Q: A phenylalanine sits beside an arginine on a strand of our target, ferrous iron transport protein A. How does an antibody Fv meet it?
The target: MTLRDIKIGGKCKISCIKLRDDTARRLEMLGLTQKTPVQLLNKKKSGAVIVKVRGTRFAFGREIAEGIEVSED
The starting design: VH: QVQLPESGPRLVKPSETLSLTCSVSGESISSGDAQWTWIRQHPGKGLEWIGNIFNPAFTTYSPSLKTRLTISIDTSKNQFYLRLNSATAADTAVYYCARDVLNVDPKDLDPRQNVVWGQGTTVTVSS VL: DIVMTQSPLSLPVTPGEPASISCRSSQSLLFSNGSAYLDWYLQKPGQSPQLLIYLLSNRFSGVPDRFSGSGSGTYFTLKISRVEAEDVGVYYCMQVSEDPPTFGQGTKVEIK

Folding the sequences together gives this model.
């Protein structure tokens, strides 16, 4: 289950990041680590997602969103 | 490229409603790509976050203002709004609108349209 | 609400010299990986605030590399390695760890 599979308004937690090491490290530096709570605000047909992580909003493109595995609460 | 001019009355009498408009250009609000925010700056003091709107279903208000505060959106006019009822002198401030989403893309790390603030508009609440 | 306290409130600087501004939070802004939900803004005279540093240490687009952010827990620092005349203005830290986001009271940086 990836970040793209969560319904709009849904909450989840990051389980792992399956992306190139440099991209994964950058996401972790932005606070996207294991068990981090995430709320989905929007997802587009293109695969892009808008999420809330604590007080910060991120927009991730399709490749990133497909590479973030999550568990639904 | 994204521009966020604020507009509305400069003088508001106590107990009346403070109403401001943020006109968005360079991006469609209906795209769902961003969250739209109001912030204010009190005279000689710091900044205070007021609230934000993504769409009518996702609106968040400052707890201290929540009972007087409405933030709304009109996608056909590409505008979002601030209404603050029962104004007092404590509401005198410069009001800014902003776009506050961070774009994270491995290929495009230039977030020029991710975080943008308007020019600000001064509102004075006085008799 | 999380209270943010900046120090100093006024910082006279000499061009070419380093400068440092600190910010303290009333509770931890860290999470498990050592990152922190703390942003830095600069408001130049007559302008709206502009984002400098997001999420502890990431420079926003177009921000010169003389600006750097660091910190841990409840204590955070913005450093300017070599101050330039264009760096004058009021610097704010802002926590984005929980709602409502809150700002420090500002540090006015001006040329001596």
């Amino acid at each position: 289950m990836t970040l793209r599979d969560i319904k709009i308004g849904g909450k989840c937690k990051i389980s792992c990041i399956k992306l190139r090491d440099d991209t994964a490290r950058r996401l972790e530096m932005l606070g996207l680590t294991q068990k981090t709570p995430v709320q989905l605000l929007n997802k587009k047909k293109s695969g892009a997602v808008i999420v809330k992580v604590r007080g910060t909003r991120f927009a991730f493109g399709r490749e990133i969103a497909e590479g973030i595995e999550v568990s639904e609460d | 490229q994204v521009q966020l001019p604020e507009s509305g009355p400069r003088l508001v009498k106590p107990s009346e409603t403070l109403s401001l408009t943020c006109s968005v250009s360079g991006e469609s609000i209906s795209s769902g790509d961003a969250q739209w925010t109001w912030i204010r700056q009190h005279p000689g003091k710091g900044l205070e976050w007021i609230g934000n709107i993504f769409n009518p279903a996702f609106t968040t208000y400052s707890p201290s203002l929540k009972t007087r505060l409405t933030i709304s959106i009109d996608t056909s006019k590409n505008q979002f709004y601030l209404r603050l009822n029962s104004a007092t002198a404590a509401d005198t401030a410069v009001y800014y609108c902003a776009r506050d989403v961070l774009n994270v893309d491995p290929k495009d790390l230039d977030p020029r349209q991710n975080v943008v603030w308007g020019q600000g508009t001064t509102v004075t609440v006085s008799s | 609400d999380i209270v943010m306290t900046q120090s100093p409130l006024s910082l006279p600087v000499t061009p070419g010299e380093p400068a440092s501004i600190s910010c303290r939070s009333s509770q931890s802004l860290l999470f498990s990986n050592g990152s922190a939900y703390l942003d830095w803004y600069l408001q130049k005279p007559g302008q709206s605030p502009q984002l400098l540093i997001y999420l502890l240490s990431n420079r926003f687009s177009g921000v010169p590399d003389r600006f750097s952010g660091s910190g841990s827990g409840t204590y955070f620092t913005l450093k300017i390695s070599r101050v330039e005349a264009e760096d004058v203005g009021v610097y704010y830290c802002m926590q984005v760890s929980e709602d409502p986001p809150t700002f420090g009271q500002g540090t006015k940086v001006e040329i001596k």

A: With residues numbered sequentially along each chain, that is target F58. Heavy-chain CDR-H3 covers it and pairs with the strand's backbone, while the light chain lies against the helix carrying target L30. Every structure and outcome here is a model's prediction, not a measurement.

Q: What does heavy-chain P106→D do?

A: It ranks better and becomes the working design. Proline has no steady contact, whereas aspartate hydrogen-bonds to the backbone of target R62, E63 and I64. That plausibly outweighs sitting near the like charge of E63.

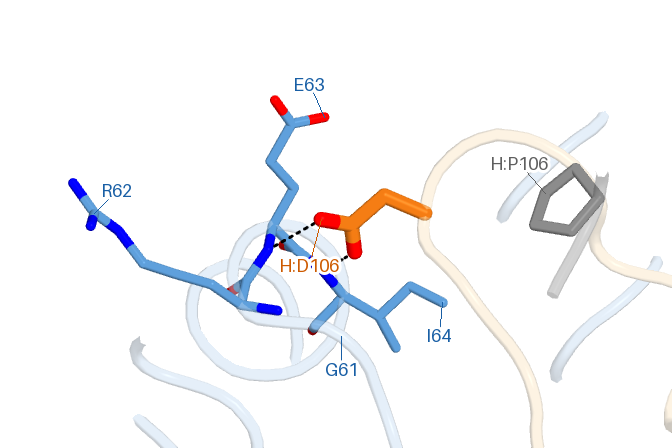
Heavy-chain P106→D near target G61 to I64, with the old binder overlaid on the new pose, old side chain gray, new orange and target blue. Throughout, dashed lines are the polar contacts of just the one model drawn; the discussion ignores those that don't recur across predictions.

Q: Next, heavy-chain G32→N + Q35→Y + D106→R?

A: That scores far below the working design. Position 32 loses its backbone bond to target N42, and 35 its hydrogen bond to target R57. Arginine trades the aspartate's bonds for a backbone bond to target R26. Any of these could matter.

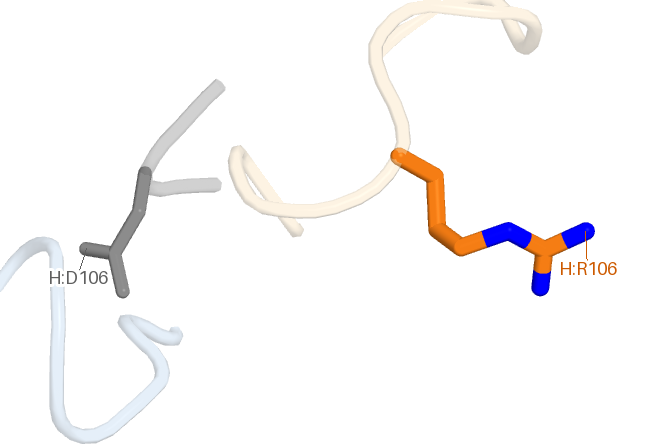
Heavy-chain D106→R, old binder overlaid on the new pose, with no target residue close enough to draw.

Q: And heavy-chain Q35→N + light-chain F31→V?

A: This comes out far ahead in the prediction, and both are kept. The shorter amide still bonds to target R57. Valine keeps target G31 but releases M29 and L30, and light-chain Y54 and L55 settle against L30. Smaller residues may allow a closer fit, though neither earns the credit alone.

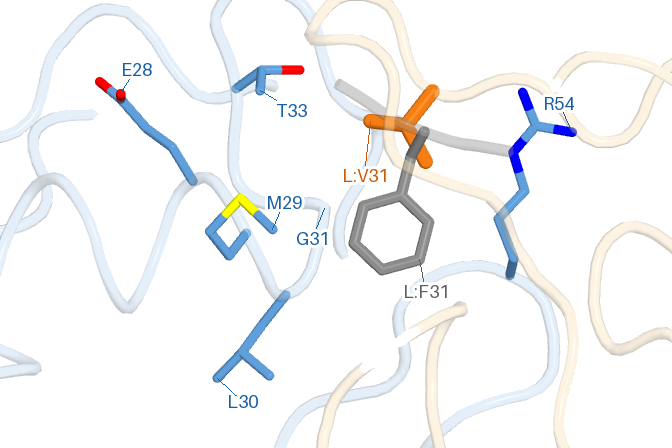
Light-chain F31→V beside target E28 to G31, T33 and R54.

Q: What about light-chain L55→I?

A: It is predicted to be neutral, so leucine stays. Both isomers rest against target L30 and F58, suggesting this greasy patch accepts either shape.

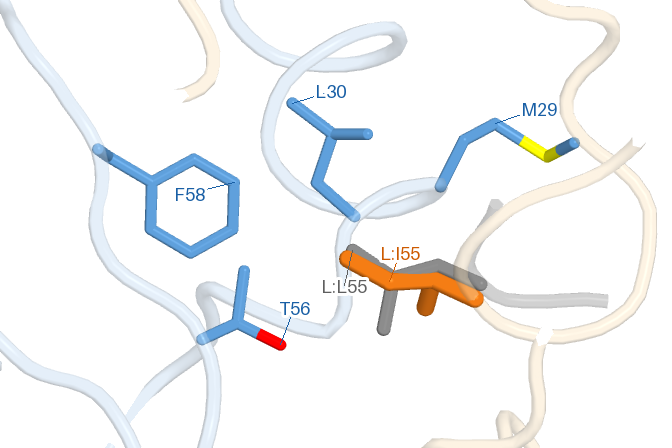
Light-chain L55→I with target M29, L30, T56 and F58.

Q: How does heavy-chain L109→G + light-chain S35→T + V96→T fare?

A: It ranks worse. Positions 109 and 35 only graze the target either way. T96 keeps valine's hold on target G55 and adds a hydrogen bond to T56, but light-chain S97 loses its backbone bond to target R54. An added bond does not ensure a gain.

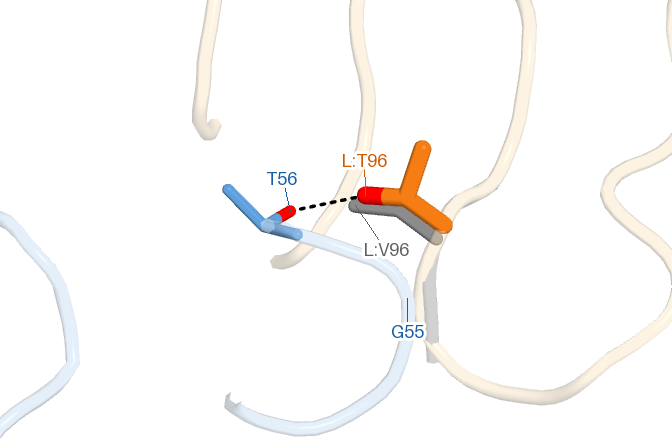
Light-chain V96→T beside target G55 and T56.

Q: Take heavy-chain F54→L + light-chain V96→T + S97→L.

A: That is far less likely to bind, by the model. L54 retains target L41 and I50 but misses N42, perhaps for lack of a broad ring. T96 keeps only its backbone bond to target G55, and L97 leans on target R54, bonding to G55 instead.

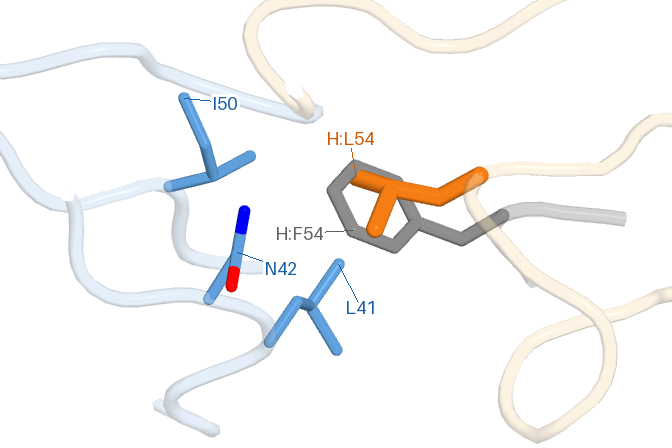
Heavy-chain F54→L with target L41, N42 and I50.

Q: Suppose the step is heavy-chain F54→L + V104→L + light-chain S35→T?

A: It falls far behind in the prediction. L54 now reaches only target L41, losing N42 and I50. L104 keeps valine's contacts with target L30, F58 and F60, and T35 remains peripheral. Thinner coverage at 54 is a plausible cause.

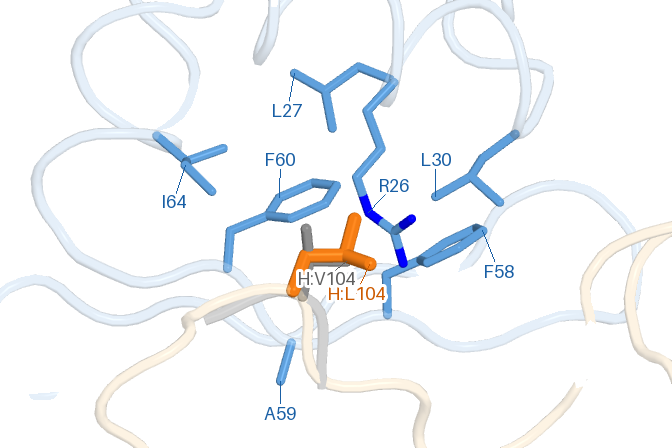
Heavy-chain V104→L among target L27, L30, F58, F60 and their neighbours.

Q: And heavy-chain V104→L + L109→G?

A: The pair is predicted to be strongly deleterious. L104 fills the same hydrophobic site but loses the backbone bond to target A59, and G109 gives up a faint touch on A59. Leucine may fit awkwardly, or glycine may loosen the loop.

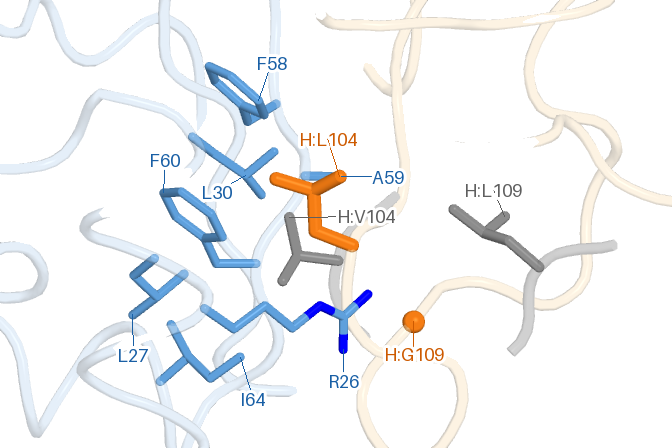
Heavy-chain V104→L + L109→G, with target residues including L30, F58, A59 and F60.

Q: What comes of light-chain Y37→L + V96→T?

A: It ranks far worse. Both positions keep their target partners, R54 and G55 respectively, yet light-chain V31 and N33 lose their contacts with target G31, E28 and T33. The tyrosine may help position CDR-L1.

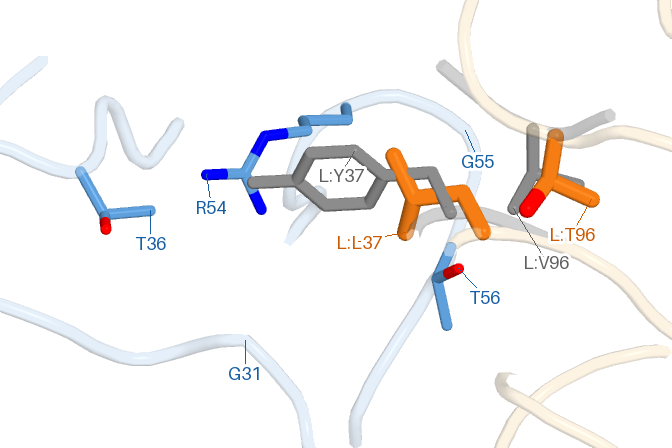
Light-chain Y37→L + V96→T near target G31, T36 and R54 to T56.

Q: Consider heavy-chain N52→D + light-chain S32→V + Y54→H.

A: It scores below the working design. D52 turns a glancing contact with target R57 into a salt bridge. However, valine cannot make serine's hydrogen bond to target T33, and the shorter histidine loses target R26 and L30. Those losses seem to outweigh the bridge.

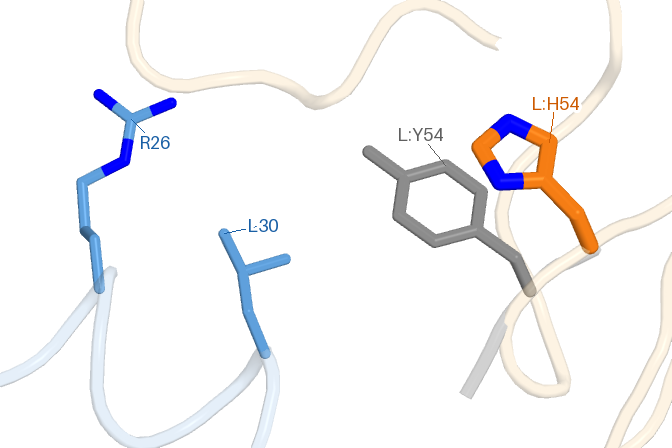
Light-chain Y54→H with target R26 and L30.

Q: What of heavy-chain F58→Q + L102→Y + V104→L?

A: By the model, this is much less likely to bind. The heavy-chain phenylalanine covers target I8, G9 and L41, whereas polar glutamine merely brushes L41. Y102 and L104 preserve the strand pairing, so the lost nonpolar contact is the clearest suspect.

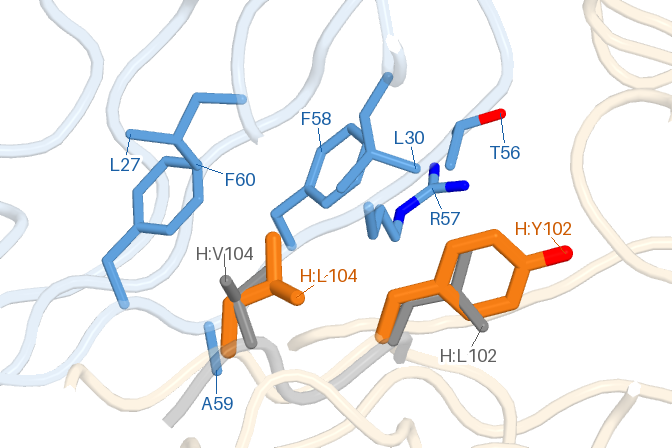
Heavy-chain L102→Y + V104→L along target T56 to F60, L27 and L30.

Q: How about heavy-chain N35→Q + light-chain N33→S?

A: That comes out far behind in the prediction. Q35 still bonds to target R57. S33 keeps the bond to target E28's backbone, resting on E28 instead of T33, and light-chain S97 loses its backbone bond to target R54. These small shifts hardly explain the drop.

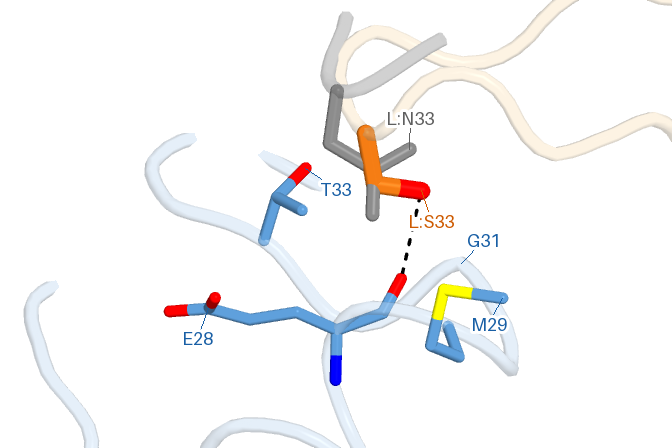
Light-chain N33→S near target E28, M29, G31 and T33.

Q: And heavy-chain D33→Y + N35→S + light-chain V96→I?

A: It scores far below the working design. Y33 lies against target K44 and I50 but cannot form aspartate's salt bridge with K44, a likely cost. S35 and I96 retain their contacts with target R57 and G55.

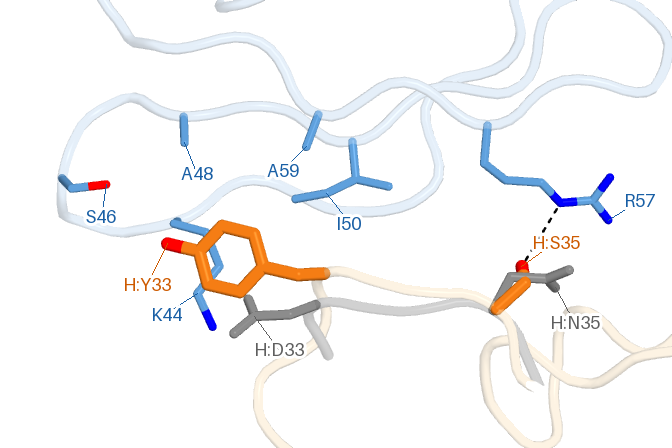
Heavy-chain D33→Y + N35→S near target K44, I50, R57 and their neighbours.

Q: What happens with heavy-chain N55→P + N114→T + light-chain N33→S?

A: The set is predicted to be beneficial and is carried forward. Neither heavy-chain position has steady target contact, before or after. S33 again bonds to target E28 and leaves T33, while light-chain S35 gains target M29 and Y37 bonds to target G31's backbone. Credit cannot be divided, but serine's acceptability here casts suspicion on N35→Q in the earlier pair.

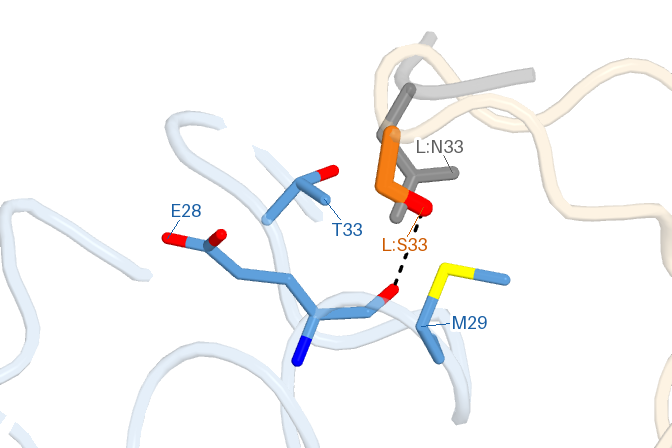
Light-chain N33→S beside target E28, M29 and T33.

Q: And heavy-chain N35→Y?

A: It ranks far worse and is dropped. Tyrosine keeps target R57 and reaches L41, but heavy-chain F58 loses target I8, G9 and L41. The bulky ring apparently displaces a useful neighbour.

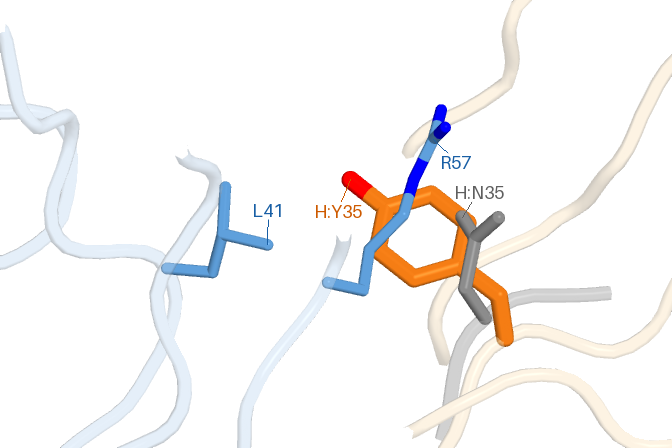
Heavy-chain N35→Y with target L41 and R57.

Q: Which design is best overall?

A: The one with heavy-chain Q35→N + N55→P + P106→D + N114→T and light-chain F31→V + N33→S. It ranks far better than the start, with a confidently predicted interface.
Its sequence: VH: QVQLPESGPRLVKPSETLSLTCSVSGESISSGDANWTWIRQHPGKGLEWIGNIFPPAFTTYSPSLKTRLTISIDTSKNQFYLRLNSATAADTAVYYCARDVLNVDDKDLDPRQTVVWGQGTTVTVSS VL: DIVMTQSPLSLPVTPGEPASISCRSSQSLLVSSGSAYLDWYLQKPGQSPQLLIYLLSNRFSGVPDRFSGSGSGTYFTLKISRVEAEDVGVYYCMQVSEDPPTFGQGTKVEIK

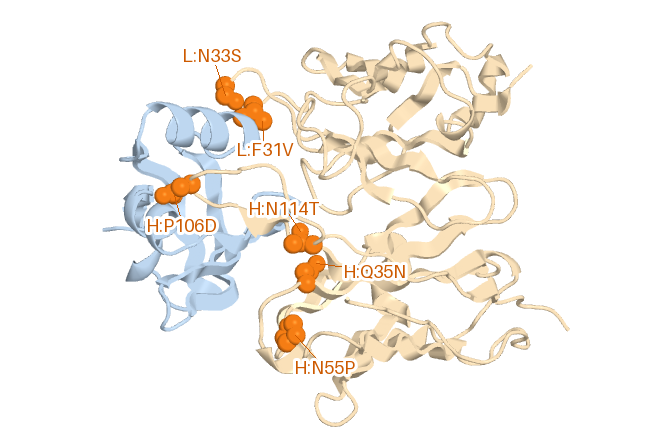
The final complex, target pale blue and binder pale orange, with changed side chains as orange spheres.

Q: So what does this target want?

A: The predictions favor backbone pairing with target R57 and A59, with heavy-chain V101, L102 and V104 covering the hydrophobic patch around target F58. They favor aromatic heavy-chain F54 and F58 around target L41, aspartates at heavy-chain 33 and light-chain 99 facing target K44 and K52, and aspartate over proline at heavy-chain 106. Compact heavy-chain N35 suits target R57. Along the target helix, they favor small light-chain residues at 31 to 33, flanked by Y37 and Y54, with leucine or isoleucine at 55.

Avoid tyrosine at heavy-chain 35. Removing those aromatics or the K44 salt bridge, heavy-chain V104→L and light-chain V96→T also look unfavorable, though each appears only alongside other replacements.